The target was the serine/threonine-protein kinase RsbW from Desulfovibrionales, possibly a single domain of it: MIEVVRVTVAPRKELVVVVNAGLEGLCRLMDYPDDTSIRLQLATEEVFLYVVNTIRTTKMNADITVRFRHHARSFQIVIEYPGIRGPLDHYLRLGHLHLLQVKTFETLGLCLANHILDSLNAQYWPQEGVNSYILSLNAPNA

The starting binder was an antibody Fv with these heavy-chain and light-chain variable domains: VH: QVKLVQSGAEVKKPGASVKVSCKASGYILKYFFTAWVRQAPGQGLEWIGEIFLILGIINYAQKFQGRATMTADTSTSTVYMELSSLRSEDTAVYYCARNYRALSTMDVWGQGTTVTVSS VL: DIQMTQSPSSLSASVGDRVTITCQASQDIGDYLNWYQQKPGKAPKLLIYYASTLQSGVPSRFSGSGSGTDYTFTISSLQPEDIATYYCQQNNLFSSTFGGGTKVEIK

A model of the two together, with the target as the first chain:
Amino acid sequence: MIEVVRVTVAPRKELVVVVNAGLEGLCRLMDYPDDTSIRLQLATEEVFLYVVNTIRTTKMNADITVRFRHHARSFQIVIEYPGIRGPLDHYLRLGHLHLLQVKTFETLGLCLANHILDSLNAQYWPQEGVNSYILSLNAPNA
Amino acid sequence: QVKLVQSGAEVKKPGASVKVSCKASGYILKYFFTAWVRQAPGQGLEWIGEIFLILGIINYAQKFQGRATMTADTSTSTVYMELSSLRSEDTAVYYCARNYRALSTMDVWGQGTTVTVSS
Amino acid sequence: DIQMTQSPSSLSASVGDRVTITCQASQDIGDYLNWYQQKPGKAPKLLIYYASTLQSGVPSRFSGSGSGTDYTFTISSLQPEDIATYYCQQNNLFSSTFGGGTKVEIK
């Protein structure tokens, strides 16, 4: 994977516009179909807003770093924030997040993101104290 | 140029059904909720329900449960709302709207379809 | 279903006046509250979402505030083109409800 863009923003929901402007521009540069670009942007919005809400409700003072990476037929968006281990991996361990398990507006968003991506993974790095959320779409030109 | 284009005006008798179409262009229908809202003459906006194809979600307001049916055809990028057992109080302009999930907004609206129920 | 009580039902004001419209939800709606403008014969137009965020292209004289159950929409300096009916909307998980509307006229 080659990282082509890295942006760090304050944990404010309106700043997803900046992140998605960069993503849309990169999708255009890579000549991705509109379907691919919209899937990536929608999934990014959902995970980004979930992270903003997590930072707010846990009262952390953390910025959000978004990294765009690609290799051959694979595109990844990595959304990271420092702090305590976040709750997102709980839902992903259930395998398929079912609609009946959706209890909040935020978990519906994760369900959408997980459904429209090839994968949505979460990893906590204990030594760095960082949560990383990895959004992947394979064969974005297909 | 995201837009929604609805079918034309309808005149129906009491007890009949009406089916209104809403064709989406400029975006991929299945990734968004499509909501239906009506407005009787001189009255406010009334939410009927919504459909979200990618997750298989269909919700109806309690008032319309059992009378409203929403379907979609992704090959034509079209959503349908059918209202049965029509009464004179169902006379209204019927709108479809894209419900943008992440922000919880109805940001794009169709032009409206006038349905008149009269004997 | 969540009930939305919007006040006033109508108002009349002069150009340049500050206009305030309120909306009260029957329960906490988590700031999933929108404001729409509707002109006669037209579909509603989104002005404000998430209680206080201005939609792109909407003039800065429009604003929203509030939280929980109580929300306020303000036009800081009423203009002739602002003649319309305004609606609040709660729009959350699997449901939506509109307020009764406020008709704004210019004297």

The site was mostly helical. It included a hydrophobic surface around Leu42, Phe105, Leu108 and Leu112, the acidic Asp35, Glu45 and Glu46, and, elsewhere, His115, Lys13 and Glu14. Numbering here runs sequentially along each chain. Antibody residues carry a heavy-chain or light-chain label, and unlabelled residues belong to the target.

All the structures and effects below are model predictions, untested by experiment. Each variant was compared with the template, meaning the best design up to that point.

Light-chain T53P had a negative predicted effect. The threonine had made no steady contact, whereas proline packed against Glu14. Elsewhere, heavy-chain Tyr31 lost touch with Ile116 and heavy-chain Leu55 with Cys111. Proline restricts the backbone and lacks an amide hydrogen, so a strained loop may have outweighed the new contact.

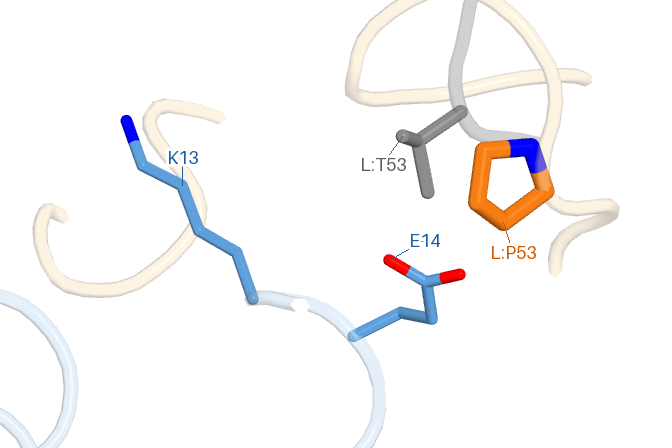
Light-chain T53P beside the target's Lys13 and Glu14, with the old side chain in gray, the new one in orange and target residues in blue. Here and below, any dashes link polar atoms that lie close in one sampled model; the text counts only contacts that most of the models share.

For light-chain L93S, the predicted effect was positive. Leucine had packed against Leu108, while serine only grazed it and Phe105. The neighboring light-chain Phe94, however, now lay against Val102, Thr104 and Leu108, although heavy-chain Phe33 and Leu55 each gave up a contact. The smaller residue probably let its aromatic neighbor settle onto the target. This variant became the template.

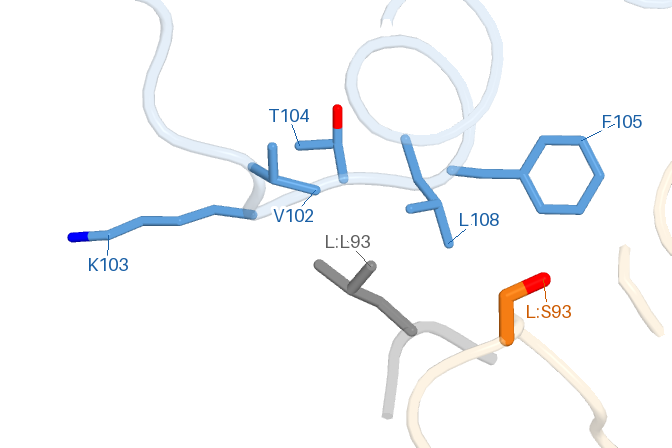
Light-chain L93S with the target's Val102, Lys103, Thr104, Phe105 and Leu108.

Heavy-chain Y31H was predicted to have a strongly negative effect. The tyrosine had hydrogen-bonded to Asp35 and packed against Asp35, Ile38, Arg39 and Leu42. With histidine, the complex could not be placed with confidence, so there were no new contacts to compare. A shorter, more polar ring may be unable to cover that surface and reach the carboxylate at once.

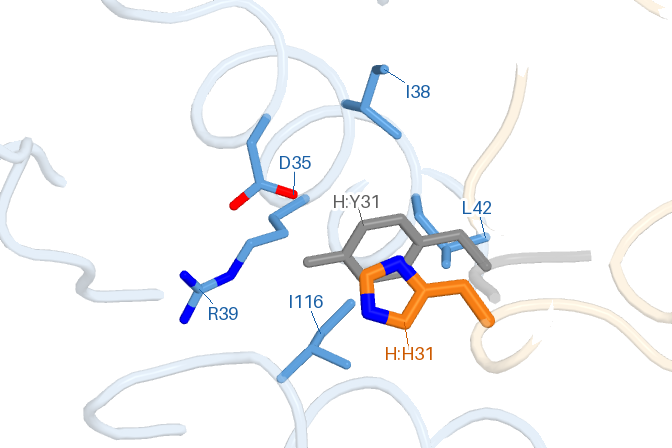
Heavy-chain Y31H with the target's Asp35, Ile38, Arg39, Leu42 and Ile116.

Combining heavy-chain I54L + light-chain T53D gave a large negative predicted effect. The leucine touched both His115 and Ile116, but the hydrogen bond from its backbone to His115 was gone. Where threonine had brushed Glu14, aspartate put a like charge beside it. Either change could have been costly.

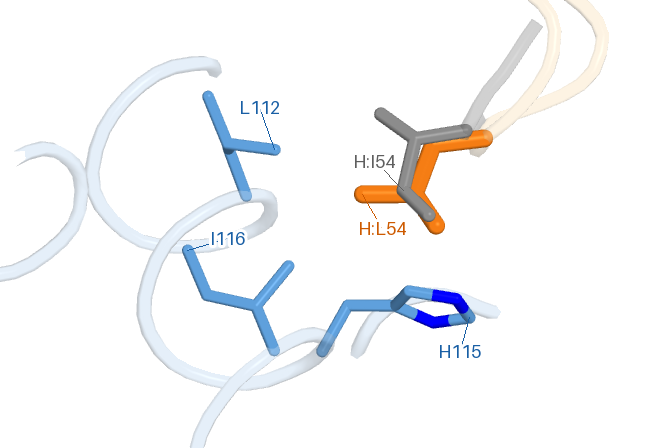
Heavy-chain I54L near the target's Leu112, His115 and Ile116.

On its own, heavy-chain I54L had a negative predicted effect, though a smaller one than the pair. It again gained Ile116 and lost the backbone hydrogen bond, and extra packing by heavy-chain Phe32 and Phe33 did not compensate. Isoleucine branches at its beta carbon, which may help hold the backbone in position for that bond. The comparison also suggested that the light-chain aspartate had added a penalty, plausibly by repelling Glu14.

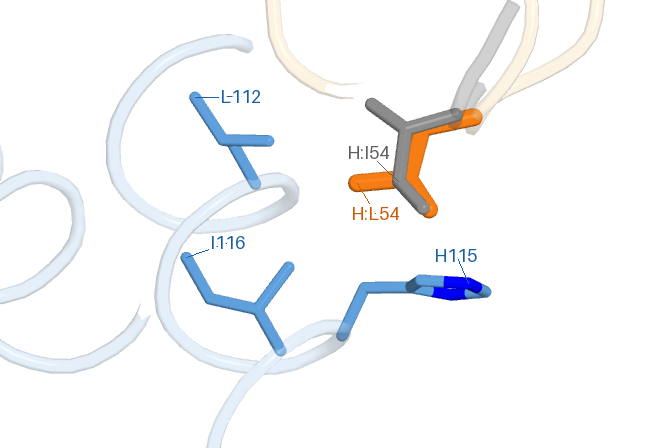
The single replacement heavy-chain I54L with the target's Leu112, His115 and Ile116.

The predicted effect of heavy-chain L55F + S104D was strongly negative. Phenylalanine kept the leucine's contacts with Leu112 and His115 and added Leu100, Leu108 and Cys111. The aspartate, like the serine before it, scarcely met Phe105. Meanwhile Asp35 lost its contacts with heavy-chain Ile28 and Tyr31, including the hydrogen bond. The larger ring may have shifted the antibody, or the new charge may have been unwelcome, but the two could not be separated.

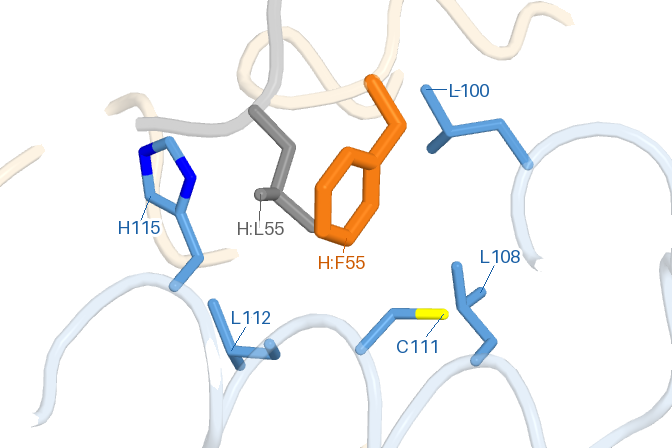
Heavy-chain L55F among the target's Leu100, Leu108, Cys111, Leu112 and His115.

Light-chain S93V produced a strongly negative predicted effect. Valine made firmer contact than serine, packing against Lys103, Thr104 and Phe105. But heavy-chain Arg101 lost its salt bridge to Glu46, and heavy-chain Ile57 came away from Leu108. Since serine had now outperformed both leucine and valine, hydrophobic bulk here seemed to disturb more useful contacts.

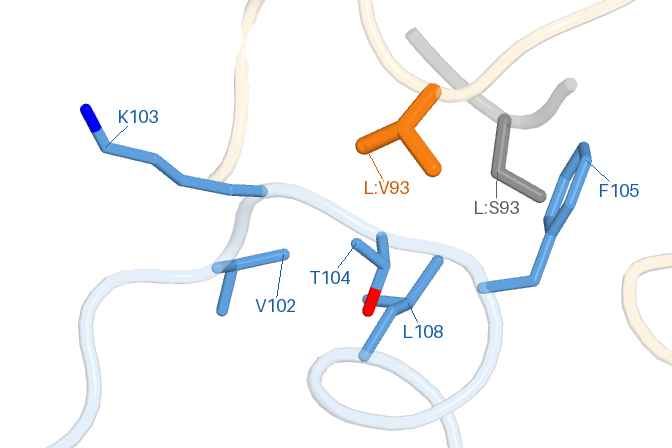
Light-chain S93V with the target's Val102, Lys103, Thr104, Phe105 and Leu108.

With heavy-chain L55P + Y100H, the predicted effect was negative. Histidine preserved the tyrosine's packing and hydrogen bond with Glu45. Proline touched Leu99 in place of Leu112 and His115, and the adjacent heavy-chain Val-free backbone at position 54 no longer bonded to His115. That made proline the likelier cause, although neither replacement was tried alone.

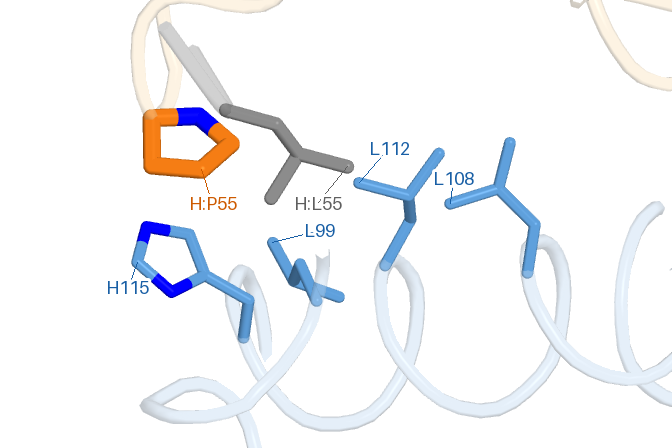
Heavy-chain L55P near the target's Leu99, Leu108, Leu112 and His115.

Light-chain Y50F was essentially neutral in the prediction, and the template was kept. Both rings packed against Lys13, so the tyrosine's hydroxyl appeared to contribute little.

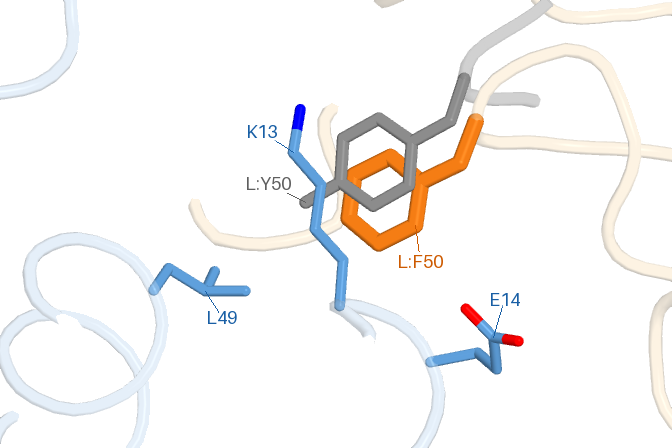
Light-chain Y50F with the target's Lys13, Glu14 and Leu49.

Heavy-chain F52L + I54V had a positive predicted effect. The phenylalanine had rested on Leu112, while leucine made no lasting contact. Valine gave up the isoleucine's packing on His115 but kept the backbone hydrogen bond, consistent with a role for beta branching. Heavy-chain Phe32 also gained contacts with Ile38 and Leu42. Trimming this loop may have let the antibody seat better, though the credit could not be divided. Both replacements were carried into the new template.

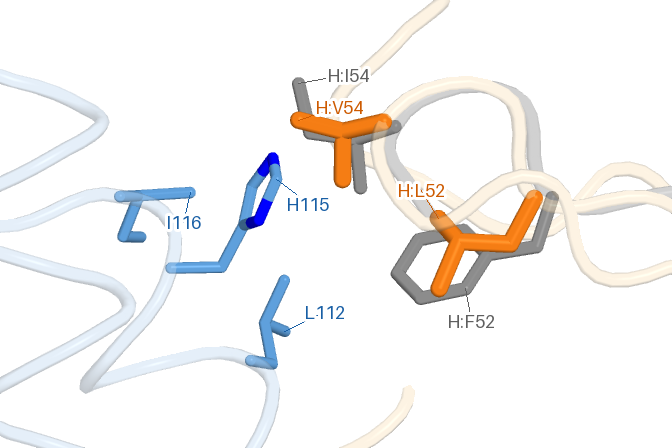
Heavy-chain F52L + I54V with the target's Leu112, His115 and Ile116.

For heavy-chain Y100L + R101K, the prediction showed a large negative effect. Tyrosine had packed against Leu42 and Glu45 and hydrogen-bonded to the latter, and leucine kept none of this. Arginine had formed a salt bridge with Glu46, bonded to the Phe105 backbone and touched Leu108, whereas lysine only packed against Phe105. Keeping the charge was apparently no substitute for arginine's broad, multi-donor tip, although the missing tyrosine could also explain the result.

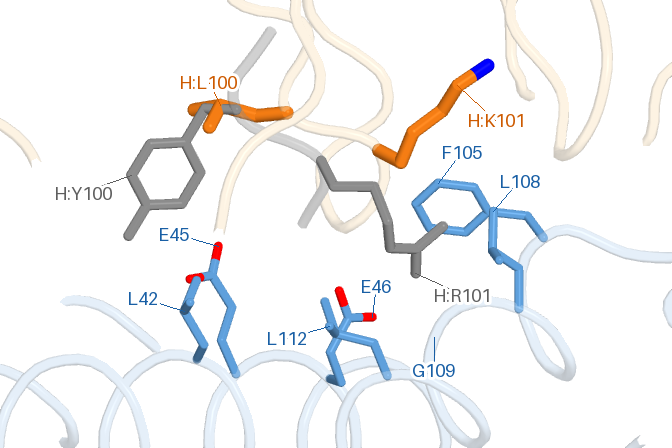
Heavy-chain Y100L + R101K with the target's Leu42, Glu45, Glu46, Phe105, Leu108, Gly109 and Leu112.

Heavy-chain S104Y came with a negative predicted effect. Tyrosine packed against Phe105 as serine had, gaining no new partner, and heavy-chain Ile28 lost contact with Asp34. The ring may have been more than this position could comfortably hold.

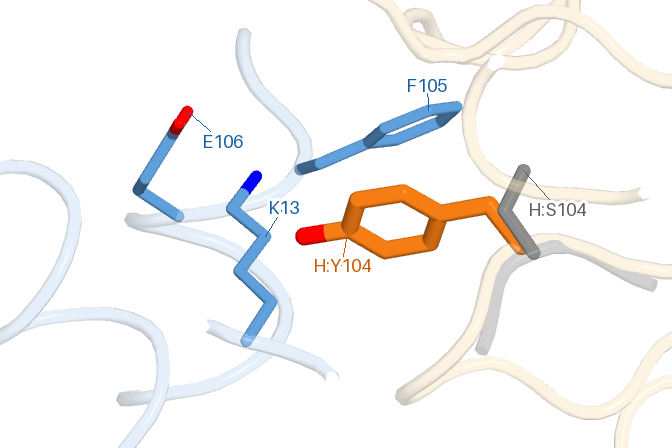
Heavy-chain S104Y near the target's Lys13, Phe105 and Glu106.

Heavy-chain L103A made no appreciable predicted difference and was not adopted. Leucine had only skimmed Val16, and alanine had no steady partner, suggesting that this side chain mattered little to the interface.

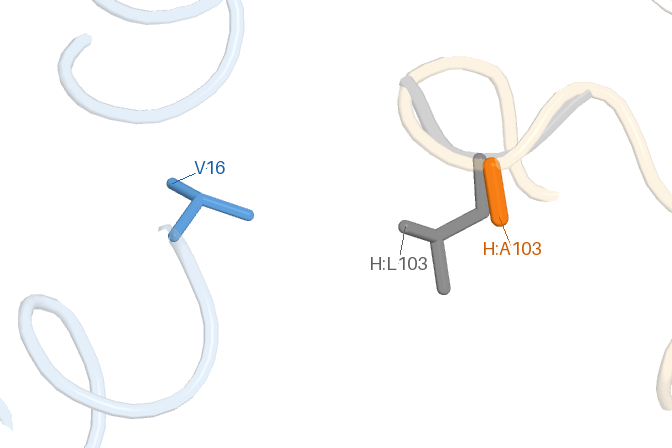
Heavy-chain L103A beside the target's Val16.

The predicted effect of heavy-chain F33A was strongly negative. All it removed at the interface was a faint contact with Leu108, too little to explain the result. The ring may instead have supported the antibody's own loops.

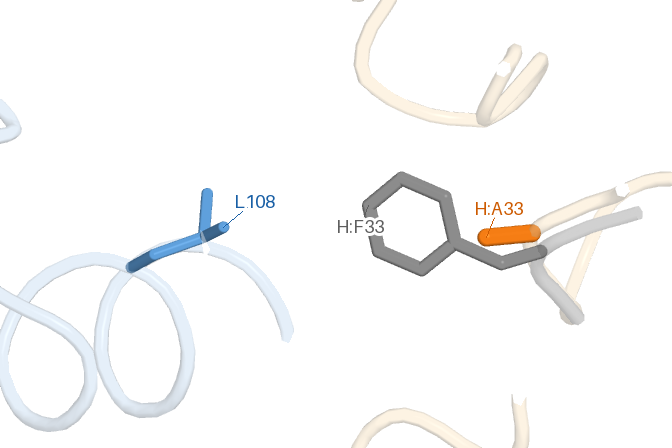
Heavy-chain F33A beside the target's Leu108.

Heavy-chain A102H + S104D gave a large negative predicted effect. Histidine added a hydrogen bond to the alanine's packing on Glu45, but heavy-chain Tyr100 stopped packing on that glutamate, and the aspartate lost the serine's contact with Phe105. Crowding and the added charge were both plausible causes. Neither variant containing this aspartate had fared well, but each carried a second replacement.

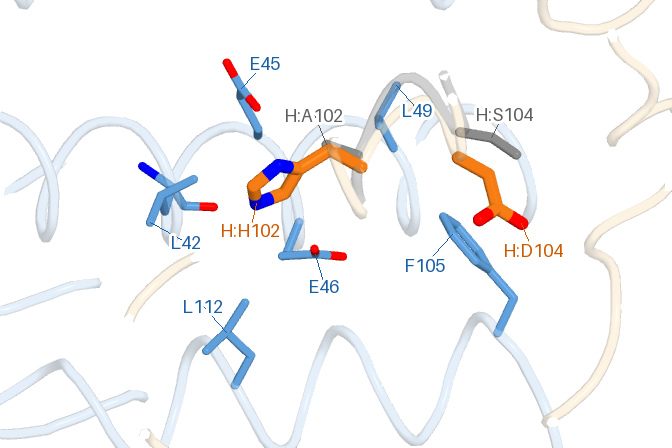
Heavy-chain A102H + S104D with the target's Leu42, Glu45, Glu46, Leu49, Phe105 and Leu112.

Pairing heavy-chain F32I + A102I had a negative predicted effect. At position 32, isoleucine retained Leu42 but lost Ile38, which heavy-chain Ile28 picked up while leaving Asp34. At position 102, isoleucine reached beyond Glu45 to Leu49. The smaller side chain at one position or the larger at the other could have been responsible.

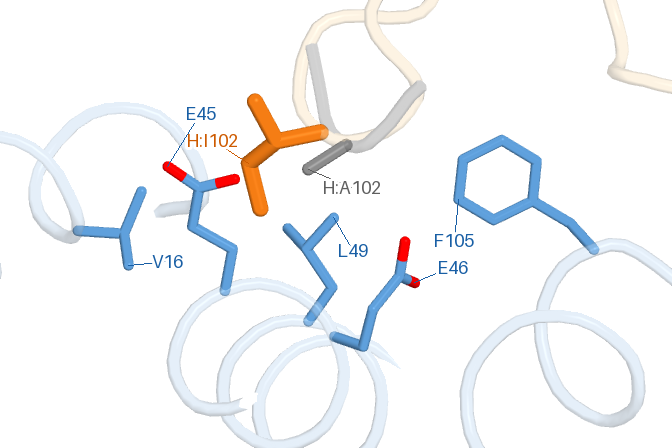
Heavy-chain A102I with the target's Val16, Glu45, Glu46, Leu49 and Phe105.

For heavy-chain A102T, the predicted effect was negative. Threonine kept the alanine's contact with Glu45, added Leu49 and hydrogen-bonded to both Glu45 and Glu46, so the contacts alone did not account for the loss. Every variant with a larger residue here fared worse, hinting at tight space or a cost for displacing water from the glutamates.

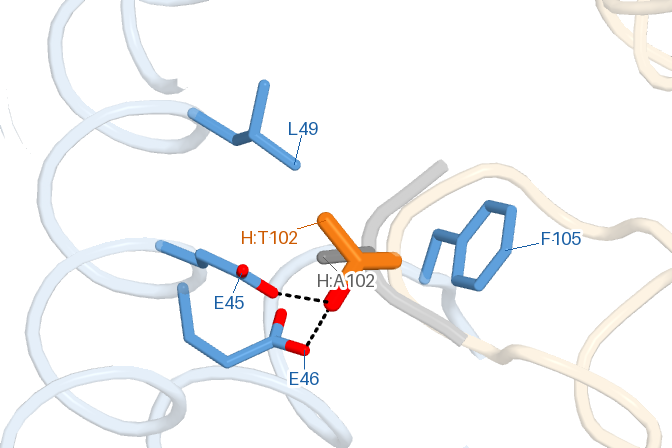
Heavy-chain A102T with the target's Glu45, Glu46, Leu49 and Phe105.

The best design overall carried light-chain L93S and heavy-chain F52L + I54V. It was predicted to be far better than the start, and its interface was modelled with confidence: VH: QVKLVQSGAEVKKPGASVKVSCKASGYILKYFFTAWVRQAPGQGLEWIGEILLVLGIINYAQKFQGRATMTADTSTSTVYMELSSLRSEDTAVYYCARNYRALSTMDVWGQGTTVTVSS VL: DIQMTQSPSSLSASVGDRVTITCQASQDIGDYLNWYQQKPGKAPKLLIYYASTLQSGVPSRFSGSGSGTDYTFTISSLQPEDIATYYCQQNNSFSSTFGGGTKVEIK

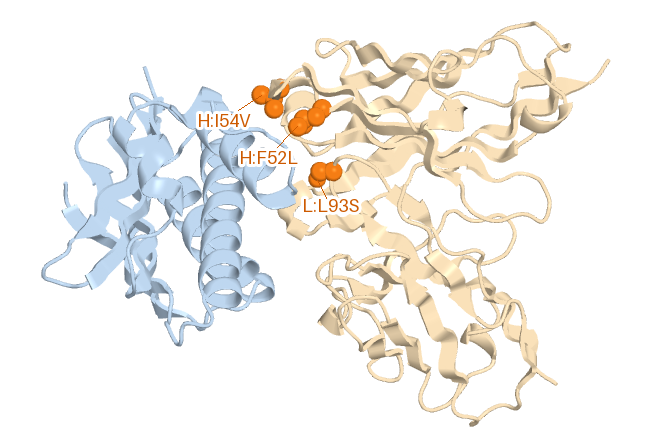
The final complex, with the target in pale blue, the antibody in pale orange and the side chains that differ from the start as orange spheres.

For this target, the predictions favored an interface carried by heavy-chain Tyr31 bonding to Asp35 and covering Ile38 and Leu42, heavy-chain Tyr100 or a similar hydrogen-bonding ring at Glu45, and heavy-chain Arg101 linking Glu46 to the Phe105 backbone. Heavy-chain position 54 did best with a beta-branched residue that kept its backbone bond to His115. The best design also had leucines at heavy-chain 52 and 55, phenylalanines at heavy-chain 32 and 33, and light-chain Phe94 spread over Val102 to Thr104 and Leu108.

Around these anchors, the predictions favored small residues: serine at light-chain 93 and heavy-chain 104, and alanine at heavy-chain 102. They argued against proline or a negative charge beside Glu14, and against adding bulk merely to touch more of the target, especially when it cost an existing hydrogen bond or salt bridge.